Worked trials at a helix-turn-helix surface: a nanobody against a YdaS family protein

The most distinctive residue of this site is a glycine, set where a helix gives way to a loop. With no side chain, it offers a binder only its backbone and a small patch of surface. It belongs to a YdaS family helix-turn-helix protein from Terasakiella, perhaps a single domain of it. Helix-turn-helix proteins typically bind DNA.

Target sequence: MNDHLKEQAQQALKKALEPRGMKAAVSRAVGITIAAVSKWPVCPDEHVATVENVTGVSRQVLRPDLAEIFGKPPSAAE

Starting nanobody: QVQLVETGGGLVQAGGSLRLSCAASGSTSSIYTMGWFRQAPGKEREFVATINWRRGITYYADSVKGRFTISRDNGKNMVYLQMHSLKPEDTAIYYCAATAPLLSNPFEPYRYWGQGTQVTVSS

Structure prediction before any mutation:
């Protein structure tokens, strides 16, 4: 992952978790501590679907470095 | 682009109820998830509830769980926040927000925001 995509992934996760209470909701949904969630440098591969569901931020935004692997995101029309 | 308009705010006594509505218009096929957030003066913006637009899966902040219900009507492009057992601590401006599924700005993942509706809970 190049430095620009890493920075984008870091900022997307930071912004997704920034509202008060969001880390706690992600922590409960993923099944780990809030402290563990707070230490994530980017959204982990194995949790990206869950974080997307809780925060509403798509996996392609959370992990732009993996967007080709994820493929086209579902739209409101899906 | 999408426009979001919140309605339903107001003044209510502690223990009371309110229902907030958020109407989405414009390019609504680009909406992925809708959410409610709130901000009291001098405090950080707080997550309240989210609902996945297509699947209807909901998540709530601990501070509102059991008292608030988020729901949607995709046919009318509406999202609701039903609030019960309101407390003075719920006093805030409530914002409706929406995400899109494609990367547009990693610094603002909730791309669309309403202007907010004031909820004031007096004791």
């Amino acid at each position: 992952m190049n430095d620009h995509l890493k920075e984008q992934a870091q900022q997307a996760l930071k912004k997704a978790l920034e509202p008060r209470g969001m880390k706690a909701a992600v922590s409960r949904a993923v099944g780990i501590t809030i402290a563990a969630v707070s230490k994530w440098p980017v959204c982990p591969d194995e949790h990206v679907a869950t974080v997307e569901n809780v925060t509403g931020v798509s996996r392609q935004v959370l992990r732009p470095d993996l967007a080709e692997i994820f493929g086209k995101p579902p739209s409101a029309a899906e | 682009q999408v426009q979001l308009v919140e309605t339903g705010g107001g003044l209510v006594q502690a223990g009371g109820s309110l229902r907030l509505s958020c109407a989405a218009s414009g390019s609504t096929s680009s909406i992925y998830t809708m959410g409610w957030f709130r901000q009291a003066p001098g405090k950080e913006r707080e997550f309240v509830a989210t609902i996945n637009w297509r699947r209807g899966i909901t998540y709530y902040a601990d501070s509102v769980k059991g008292r608030f219900t988020i729901s949607r009507d995709n046919g009318k492009n509406m999202v609701y926040l039903q609030m019960h057992s309101l407390k003075p601590e719920d006093t805030a401006i409530y914002y409706c927000a929406a995400t899109a599924p494609l990367l547009s700005n990693p610094f603002e993942p909730y791309r669309y925001w309403g202007q907010g509706t004031q909820v004031t809970v007096s004791s």

Residues are numbered sequentially along each chain as shown. The glycine is the target's Gly56. Around it lie the helix residues Glu52 to Thr55, the loop residues Val57 and Ser58, a proline pair at Pro73 and Pro74, and a tail running to Glu78. Poses and outcomes alike are predictions computed from modelled complexes, not measurements, and whether any of these designs binds is unknown.

Each trial is made on the best design so far, the incumbent, which at first is the starting nanobody.

Trial 1. Problem: In CDR2 of the binder, Trp53Ser replaces a large aromatic side chain with a small polar one. What follows?
Solution: The substitution is predicted to be very harmful, and the incumbent stays. Trp53 packs against the target's Ala76; with Ser53 the model settles on no reliable pose, so no replacement contact can be read. A likely reason is the loss of broad hydrophobic surface.

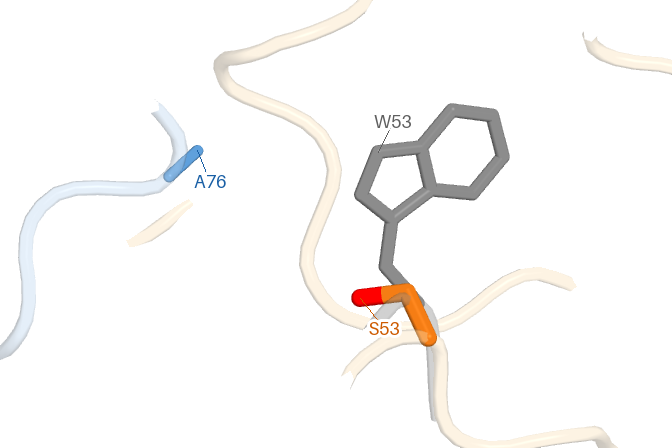
Close-up of Trp53Ser near the target's Ala76, with the old side chain gray, the new one orange and the target's residues blue. These views use one predicted model apiece and draw its polar contacts as dashes; the text goes by what most predictions agree on, which may be fewer bonds.

Trial 2. Problem: Two substitutions arrive together, Arg54Glu in CDR2 and Pro101Gln in CDR3. Does the pair help?
Solution: The modelled interface deteriorates, and the incumbent is kept. Arg54 had packed on the target's Glu78, while Pro101 packed on Pro73 and made a hydrogen bond through its own backbone to Ser58. The variant's pose is too uncertain to show what replaces these. Glu54 would put a negative charge near Glu78, which may contribute, but the pair cannot be separated.

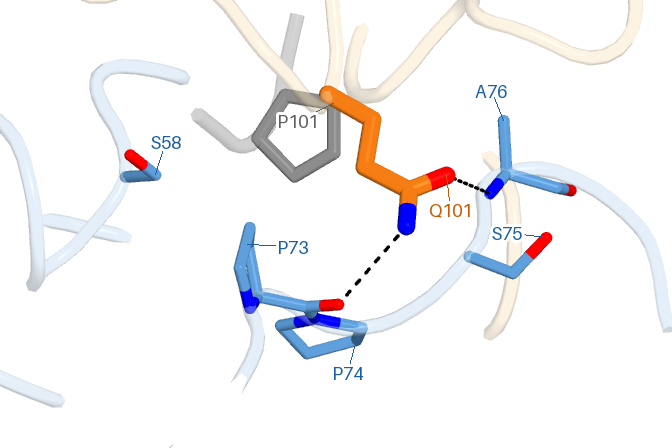
Close-up of Pro101Gln, with the target's Ser58, Pro73, Pro74, Ser75 and Ala76.

Trial 3. Problem: Leu103Arg puts a long, charged side chain in CDR3 where a hydrophobic one stood. Is it tolerated?
Solution: It scores far below the incumbent, which remains in place. Leu103 packs on the target's Val61, and no dependable pose emerges for Arg103. Charge is probably a poor exchange for a hydrophobic contact with valine.

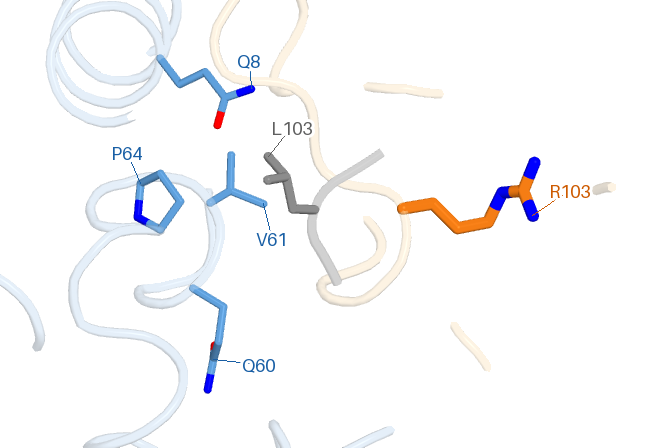
Close-up of Leu103Arg, the variant laid onto the earlier design's pose, with the target's Gln8, Gln60, Val61 and Pro64.

Trial 4. Problem: Pro109Thr, also in CDR3, trades a rigid ring for a flexible, partly polar side chain. What is the effect?
Solution: A large predicted loss; the incumbent is unchanged. Pro109 packs on the target's Lys15 and Val57. The model gives Thr109 no trustworthy placement, so the fate of those contacts is unknown. Proline's rigid, nonpolar ring may be what suits this spot.

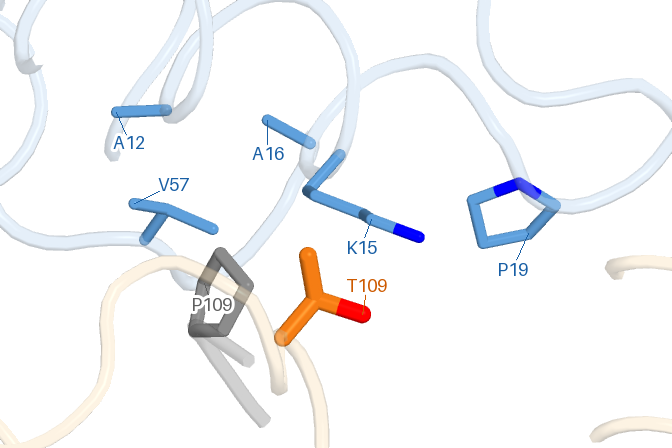
Close-up of Pro109Thr, with the target's Ala12, Lys15, Ala16, Pro19 and Val57.

Trial 5. Problem: Ser29Val in CDR1 is combined with Pro109Val in CDR3. Does a hydrophobic residue at 109 fare well in this pair?
Solution: The predicted effect is negative, though not extreme, and the incumbent holds. Ser29 had shared a backbone-to-backbone hydrogen bond with the target's Ala76, and Pro109 had packed on Lys15 and Val57. Neither valine is placed with confidence. The result fits the idea that position 109 needs more than hydrophobicity, but the blame cannot be divided.

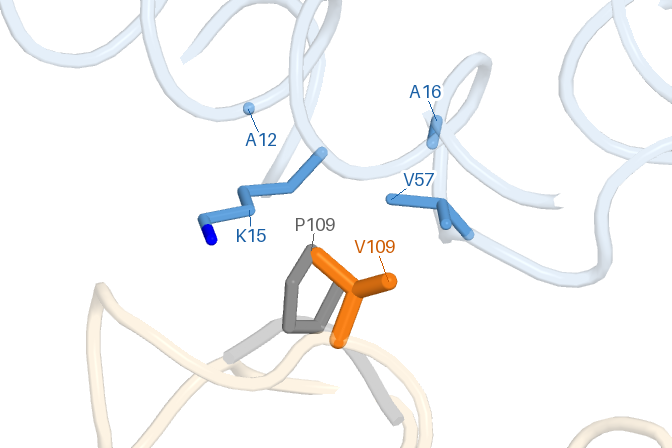
Close-up of Pro109Val, with the target's Ala12, Lys15, Ala16 and Val57.

Trial 6. Problem: Thr33Ser in CDR1 removes one methyl group and keeps the hydroxyl. Does so small a cut matter?
Solution: The modelled interface improves, and the Ser33 design becomes the incumbent. Like Thr33 before it, Ser33 packs on the target's Gly56. Elsewhere, the binder's Glu44 gains a salt bridge with Arg20, and Thr99 now also packs on Val57. The slimmer side chain may ease the fit around Gly56.

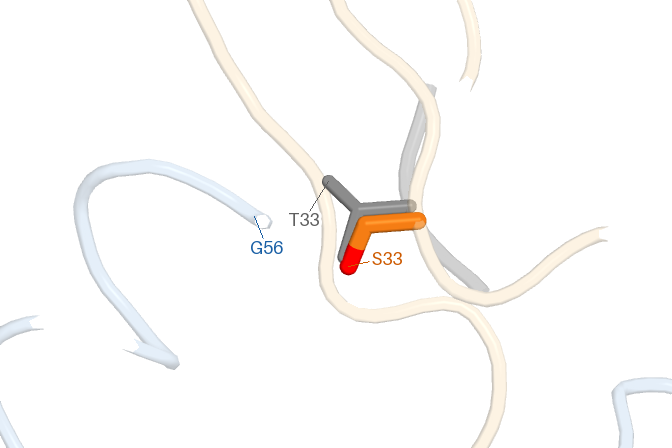
Close-up of Thr33Ser beside the target's Gly56.

Trial 7. Problem: Ser29His places a larger, aromatic side chain in CDR1 of the new incumbent. Better or worse?
Solution: Neither: the substitution is predicted to be harmless, and the incumbent is retained. Ser29 makes only slight contact with the target's Ser75 and Ala76 in this design, whereas His29 has a backbone-to-backbone hydrogen bond with Ala76. The binder's Phe47 also gains packing on Gly21, but Glu44 loses its salt bridge with Arg20. These gains and losses may roughly cancel.

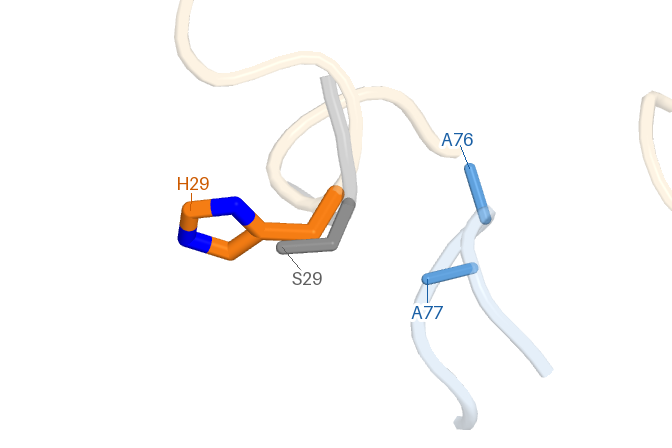
Close-up of Ser29His, with the target's Ala76 and Ala77.

Trial 8. Problem: Ser33Met puts a long hydrophobic side chain at the CDR1 position changed in trial 6. Can the site take it?
Solution: The variant scores far below the incumbent, which stays. Ser33 packs on the target's Gly56, and with Met33 that arrangement is no longer modelled reliably. Size is the likely problem, since the shorter serine does better here than threonine.

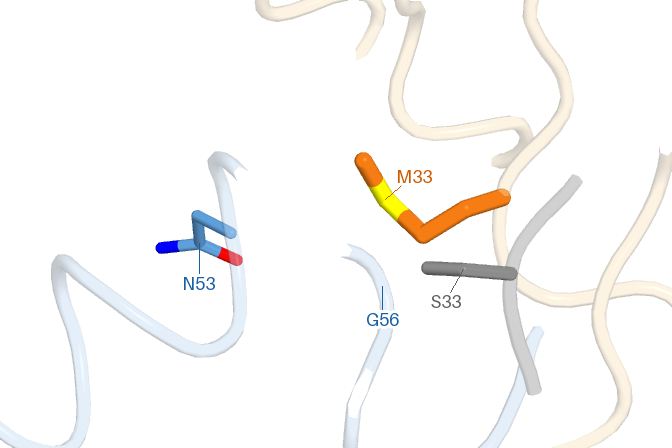
Close-up of Ser33Met, with the target's Asn53 and Gly56.

Trial 9. Problem: Thr50Leu in CDR2 and Phe107Tyr in CDR3 are made together. What does the pair do?
Solution: It brings a predicted gain and becomes the incumbent. Thr50's side chain had a hydrogen bond to the backbone of the target's Val54; Leu50 instead packs on Thr55 and Gly56. Tyr107 packs on Gln11, as Phe107 did. Ser33 gains a hydrogen bond to Gly56's backbone, and Tyr110 gains both packing on Ala16 and a hydrogen bond to its backbone, while Glu44's salt bridge with Arg20 is lost. No trial separates the two substitutions, so neither earns the credit alone.

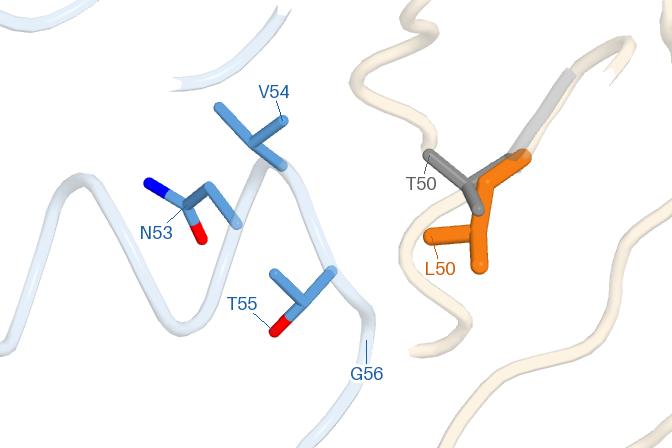
Close-up of Thr50Leu, with the target's Asn53, Val54, Thr55 and Gly56.

Trial 10. Problem: Tyr59Trp exchanges one aromatic residue for a larger one at the end of CDR2. Does the extra surface pay?
Solution: The prediction barely moves, and the incumbent remains. Tyr59 packs on the target's Asn53 and Val54; Trp59 keeps both and adds Ala29. Meanwhile the binder's Asn52 loses a hydrogen bond to Asn53, which may offset the added packing.

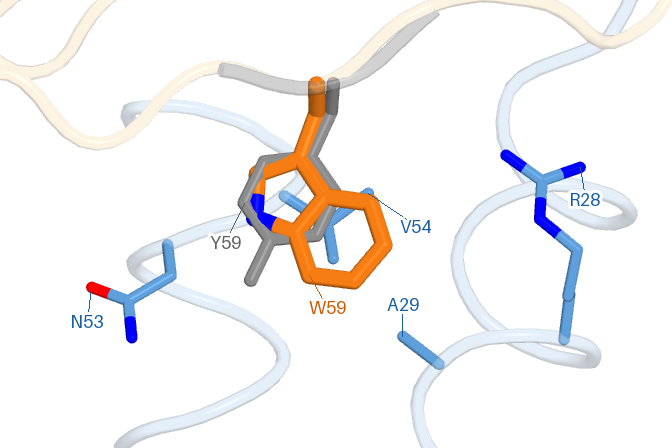
Close-up of Tyr59Trp, with the target's Arg28, Ala29, Asn53 and Val54.

Trial 11. Problem: Thr99Ser in CDR3 is the same exchange as in trial 6, at a different position. Is the result the same?
Solution: No: here it is predicted to be strongly harmful, and the incumbent stays. Ser99 keeps the side-chain hydrogen bond to the backbone of the target's Gly56 but loses Thr99's packing on Gly56 and Val57. Phe47 also loses Ala25, and Tyr110 loses its contacts with Ala16. The missing methyl probably matters at this position.

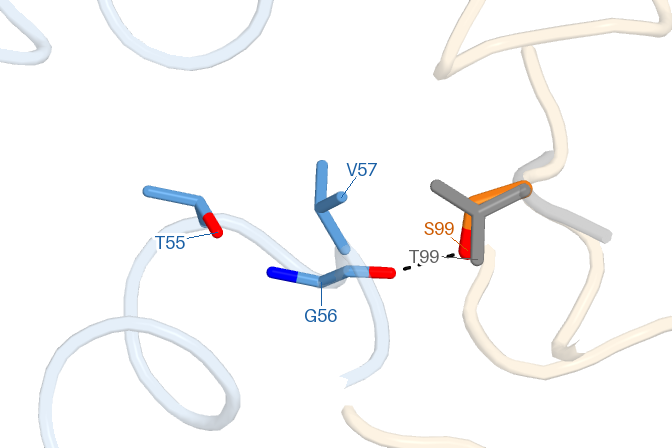
Close-up of Thr99Ser, with the target's Thr55, Gly56 and Val57.

Trial 12. Problem: Tyr110Gly in CDR3 removes an entire aromatic side chain. How much rests on it?
Solution: A great deal, by this prediction: the loss is large, and the incumbent is kept. Tyr110's side chain hydrogen-bonds to the backbones of the target's Ala16 and Thr55 and packs on Ala16, Pro19 and Val57. Glycine has no side chain to do any of this, and the variant's pose is unreliable.

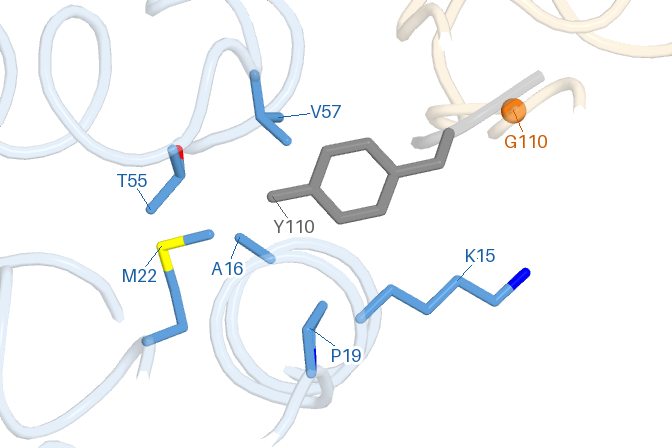
Close-up of Tyr110Gly, with the target's Lys15, Ala16, Pro19, Met22, Thr55 and Val57.

Trial 13. Problem: Arg54Tyr swaps a positive charge in CDR2 for a neutral aromatic ring. Does this raise the design?
Solution: It scores level with the incumbent, which is not replaced. Arg54 packs on the target's Pro74. Tyr54 does too, adding packing on Ser75 and Ala76 and hydrogen bonds to their backbones. Only the hydrogen bond from the binder's Asn52 to Asn53 is lost. The contacts alone do not explain why so many additions bring no predicted gain.

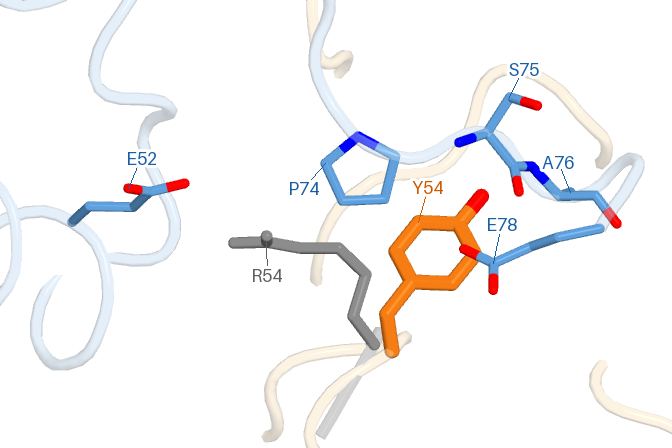
Close-up of Arg54Tyr, with the target's Glu52, Pro74, Ser75, Ala76 and Glu78.

Trial 14. Problem: Tyr32Ser in CDR1 keeps a hydroxyl but loses the aromatic ring. Is the hydroxyl enough?
Solution: Apparently not: the modelled interface deteriorates badly, and the incumbent stands. Tyr32 hydrogen-bonds to the target's Glu52 and packs on Glu52, Ser58 and Pro74; Ser32 has only a slight contact with Gly56. Ser33 loses its contacts with Gly56, and Thr99 its packing on Val57, though Tyr110 gains packing on Thr55. Serine is probably too small to replace tyrosine here.

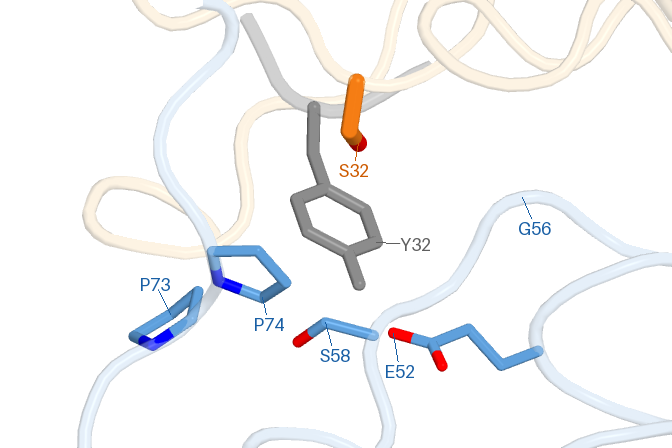
Close-up of Tyr32Ser, with the target's Glu52, Gly56, Ser58, Pro73 and Pro74.

Trial 15. Problem: Pro109Asp brings a negative charge to a CDR3 position near the target's positively charged Lys15. Does the charge help?
Solution: The predicted effect is strongly negative, so the incumbent remains. Pro109 packs on Lys15 and Val57, and Asp109 has no dependable pose in which a salt bridge could be seen. Possible attraction to Lys15 evidently does not make up for losing proline.

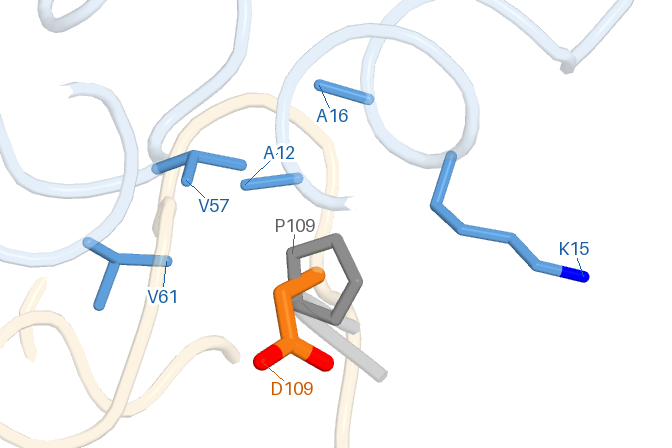
Close-up of Pro109Asp, the variant laid onto the earlier design's pose, with the target's Ala12, Lys15, Ala16, Val57 and Val61.

Trial 16. Problem: Tyr59Ser replaces the aromatic ring at position 59 with a small polar side chain. Does the interface miss the ring?
Solution: On the contrary, there is a large predicted gain, and the Ser59 design becomes the incumbent. Tyr59 packed on the target's Asn53 and Val54; Ser59 packs on Val54 and hydrogen-bonds to its backbone. The binder's Ile57 now packs on Asn53 and Asp62 on Arg28, while Leu50 loses Gly56 and Asn52 its hydrogen bond to Asn53. A small polar residue may simply fit better here.

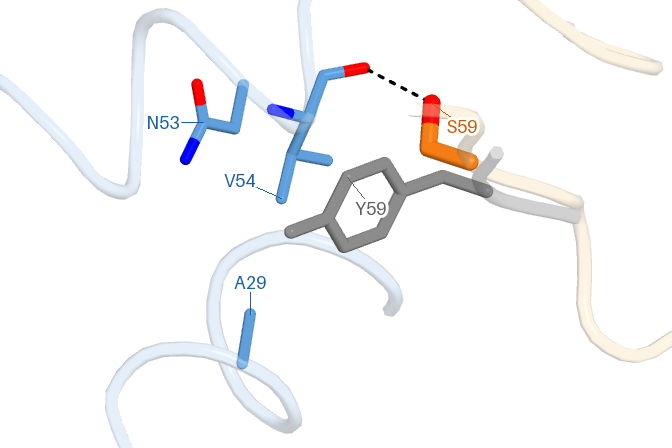
Close-up of Tyr59Ser, with the target's Ala29, Asn53 and Val54.

Trial 17. Problem: Leu102Trp enlarges a hydrophobic side chain in CDR3. Does more surface mean a better score?
Solution: Not here: the change is predicted to be neutral, and the incumbent is kept. Leu102 packs on the target's Pro73; Trp102 keeps that contact and adds Gln60 and Lys72. Asp62 loses its packing on Arg28, which may offset the additions.

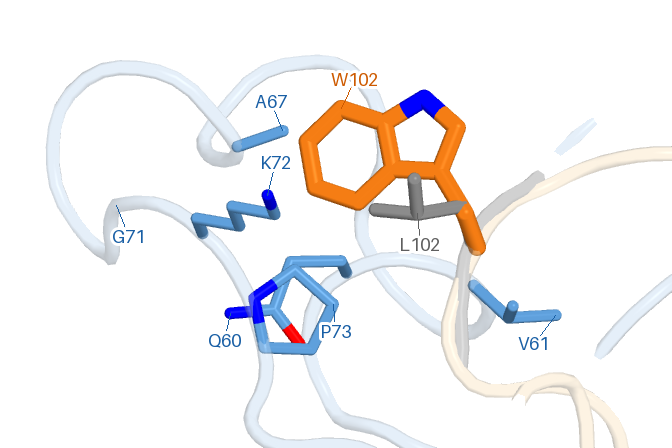
Close-up of Leu102Trp, with the target's Gln60, Val61, Ala67, Gly71, Lys72 and Pro73.

Trial 18. Problem: Tyr32Arg in CDR1 is paired with Ser59Tyr, which restores the earlier CDR2 residue. Can Arg32 profit from the target's acidic Glu52?
Solution: The pair is predicted to be very harmful, and the incumbent stays. Tyr32 had hydrogen-bonded to Glu52 and packed on it and Ser58; Ser59 had bonded to Val54's backbone. No reliable pose shows what Arg32 or Tyr59 does instead. Trial 16 already favors serine over tyrosine at 59, so the share due to Arg32 is unknown.

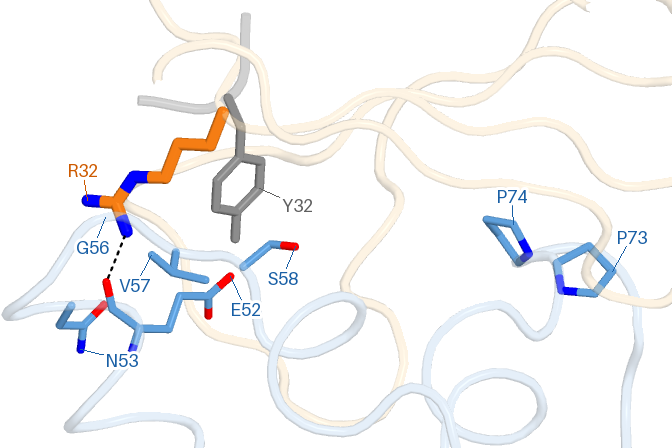
Close-up of Tyr32Arg, with the target's Glu52, Asn53, Gly56, Val57, Ser58, Pro73 and Pro74.

The overall best is therefore the design from trial 16, which carries Thr33Ser, Thr50Leu, Tyr59Ser and Phe107Tyr and is predicted to be far better than the starting nanobody.

Final design: QVQLVETGGGLVQAGGSLRLSCAASGSTSSIYSMGWFRQAPGKEREFVALINWRRGITSYADSVKGRFTISRDNGKNMVYLQMHSLKPEDTAIYYCAATAPLLSNPYEPYRYWGQGTQVTVSS

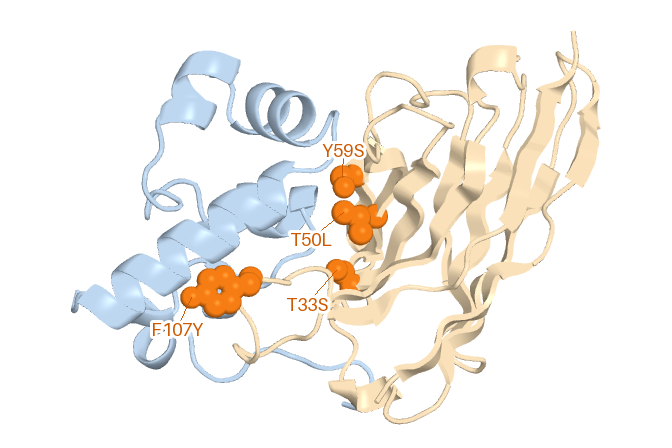
The whole final complex, with the target pale blue, the binder pale orange and the side chains that differ from the start as orange spheres.

What this target wants from a binder

Around the target's Gly56, the predictions favor close-fitting side chains. Position 33 prefers serine to threonine and fares badly with methionine, whereas position 99 wants threonine, with both its hydroxyl and its methyl. Position 59, beside Val54, favors small, polar serine over tyrosine; tryptophan only matches tyrosine.

Larger anchors matter elsewhere. Tyr110 reaches Ala16, Pro19, Thr55 and Val57, and Tyr32 reaches Glu52 and Ser58; cutting either down is predicted to be costly. Trp53 on Ala76 and Leu103 near Val61 call for hydrophobic side chains. Position 109, against Lys15 and Val57, favors proline: threonine and aspartate do much worse, and valine was tried only alongside another change.

Some positions are forgiving. Histidine at 29, tyrosine at 54 and tryptophan at 102 leave the prediction about level, so added contacts are no guarantee of a gain. Leu50 and Tyr107 are favored only as a pair, and the harm from Glu54 with Gln101 is likewise shared.

The predictions advise against bulk at position 33, charge at position 103, and the loss of the aromatic residues at 32, 53 and 110.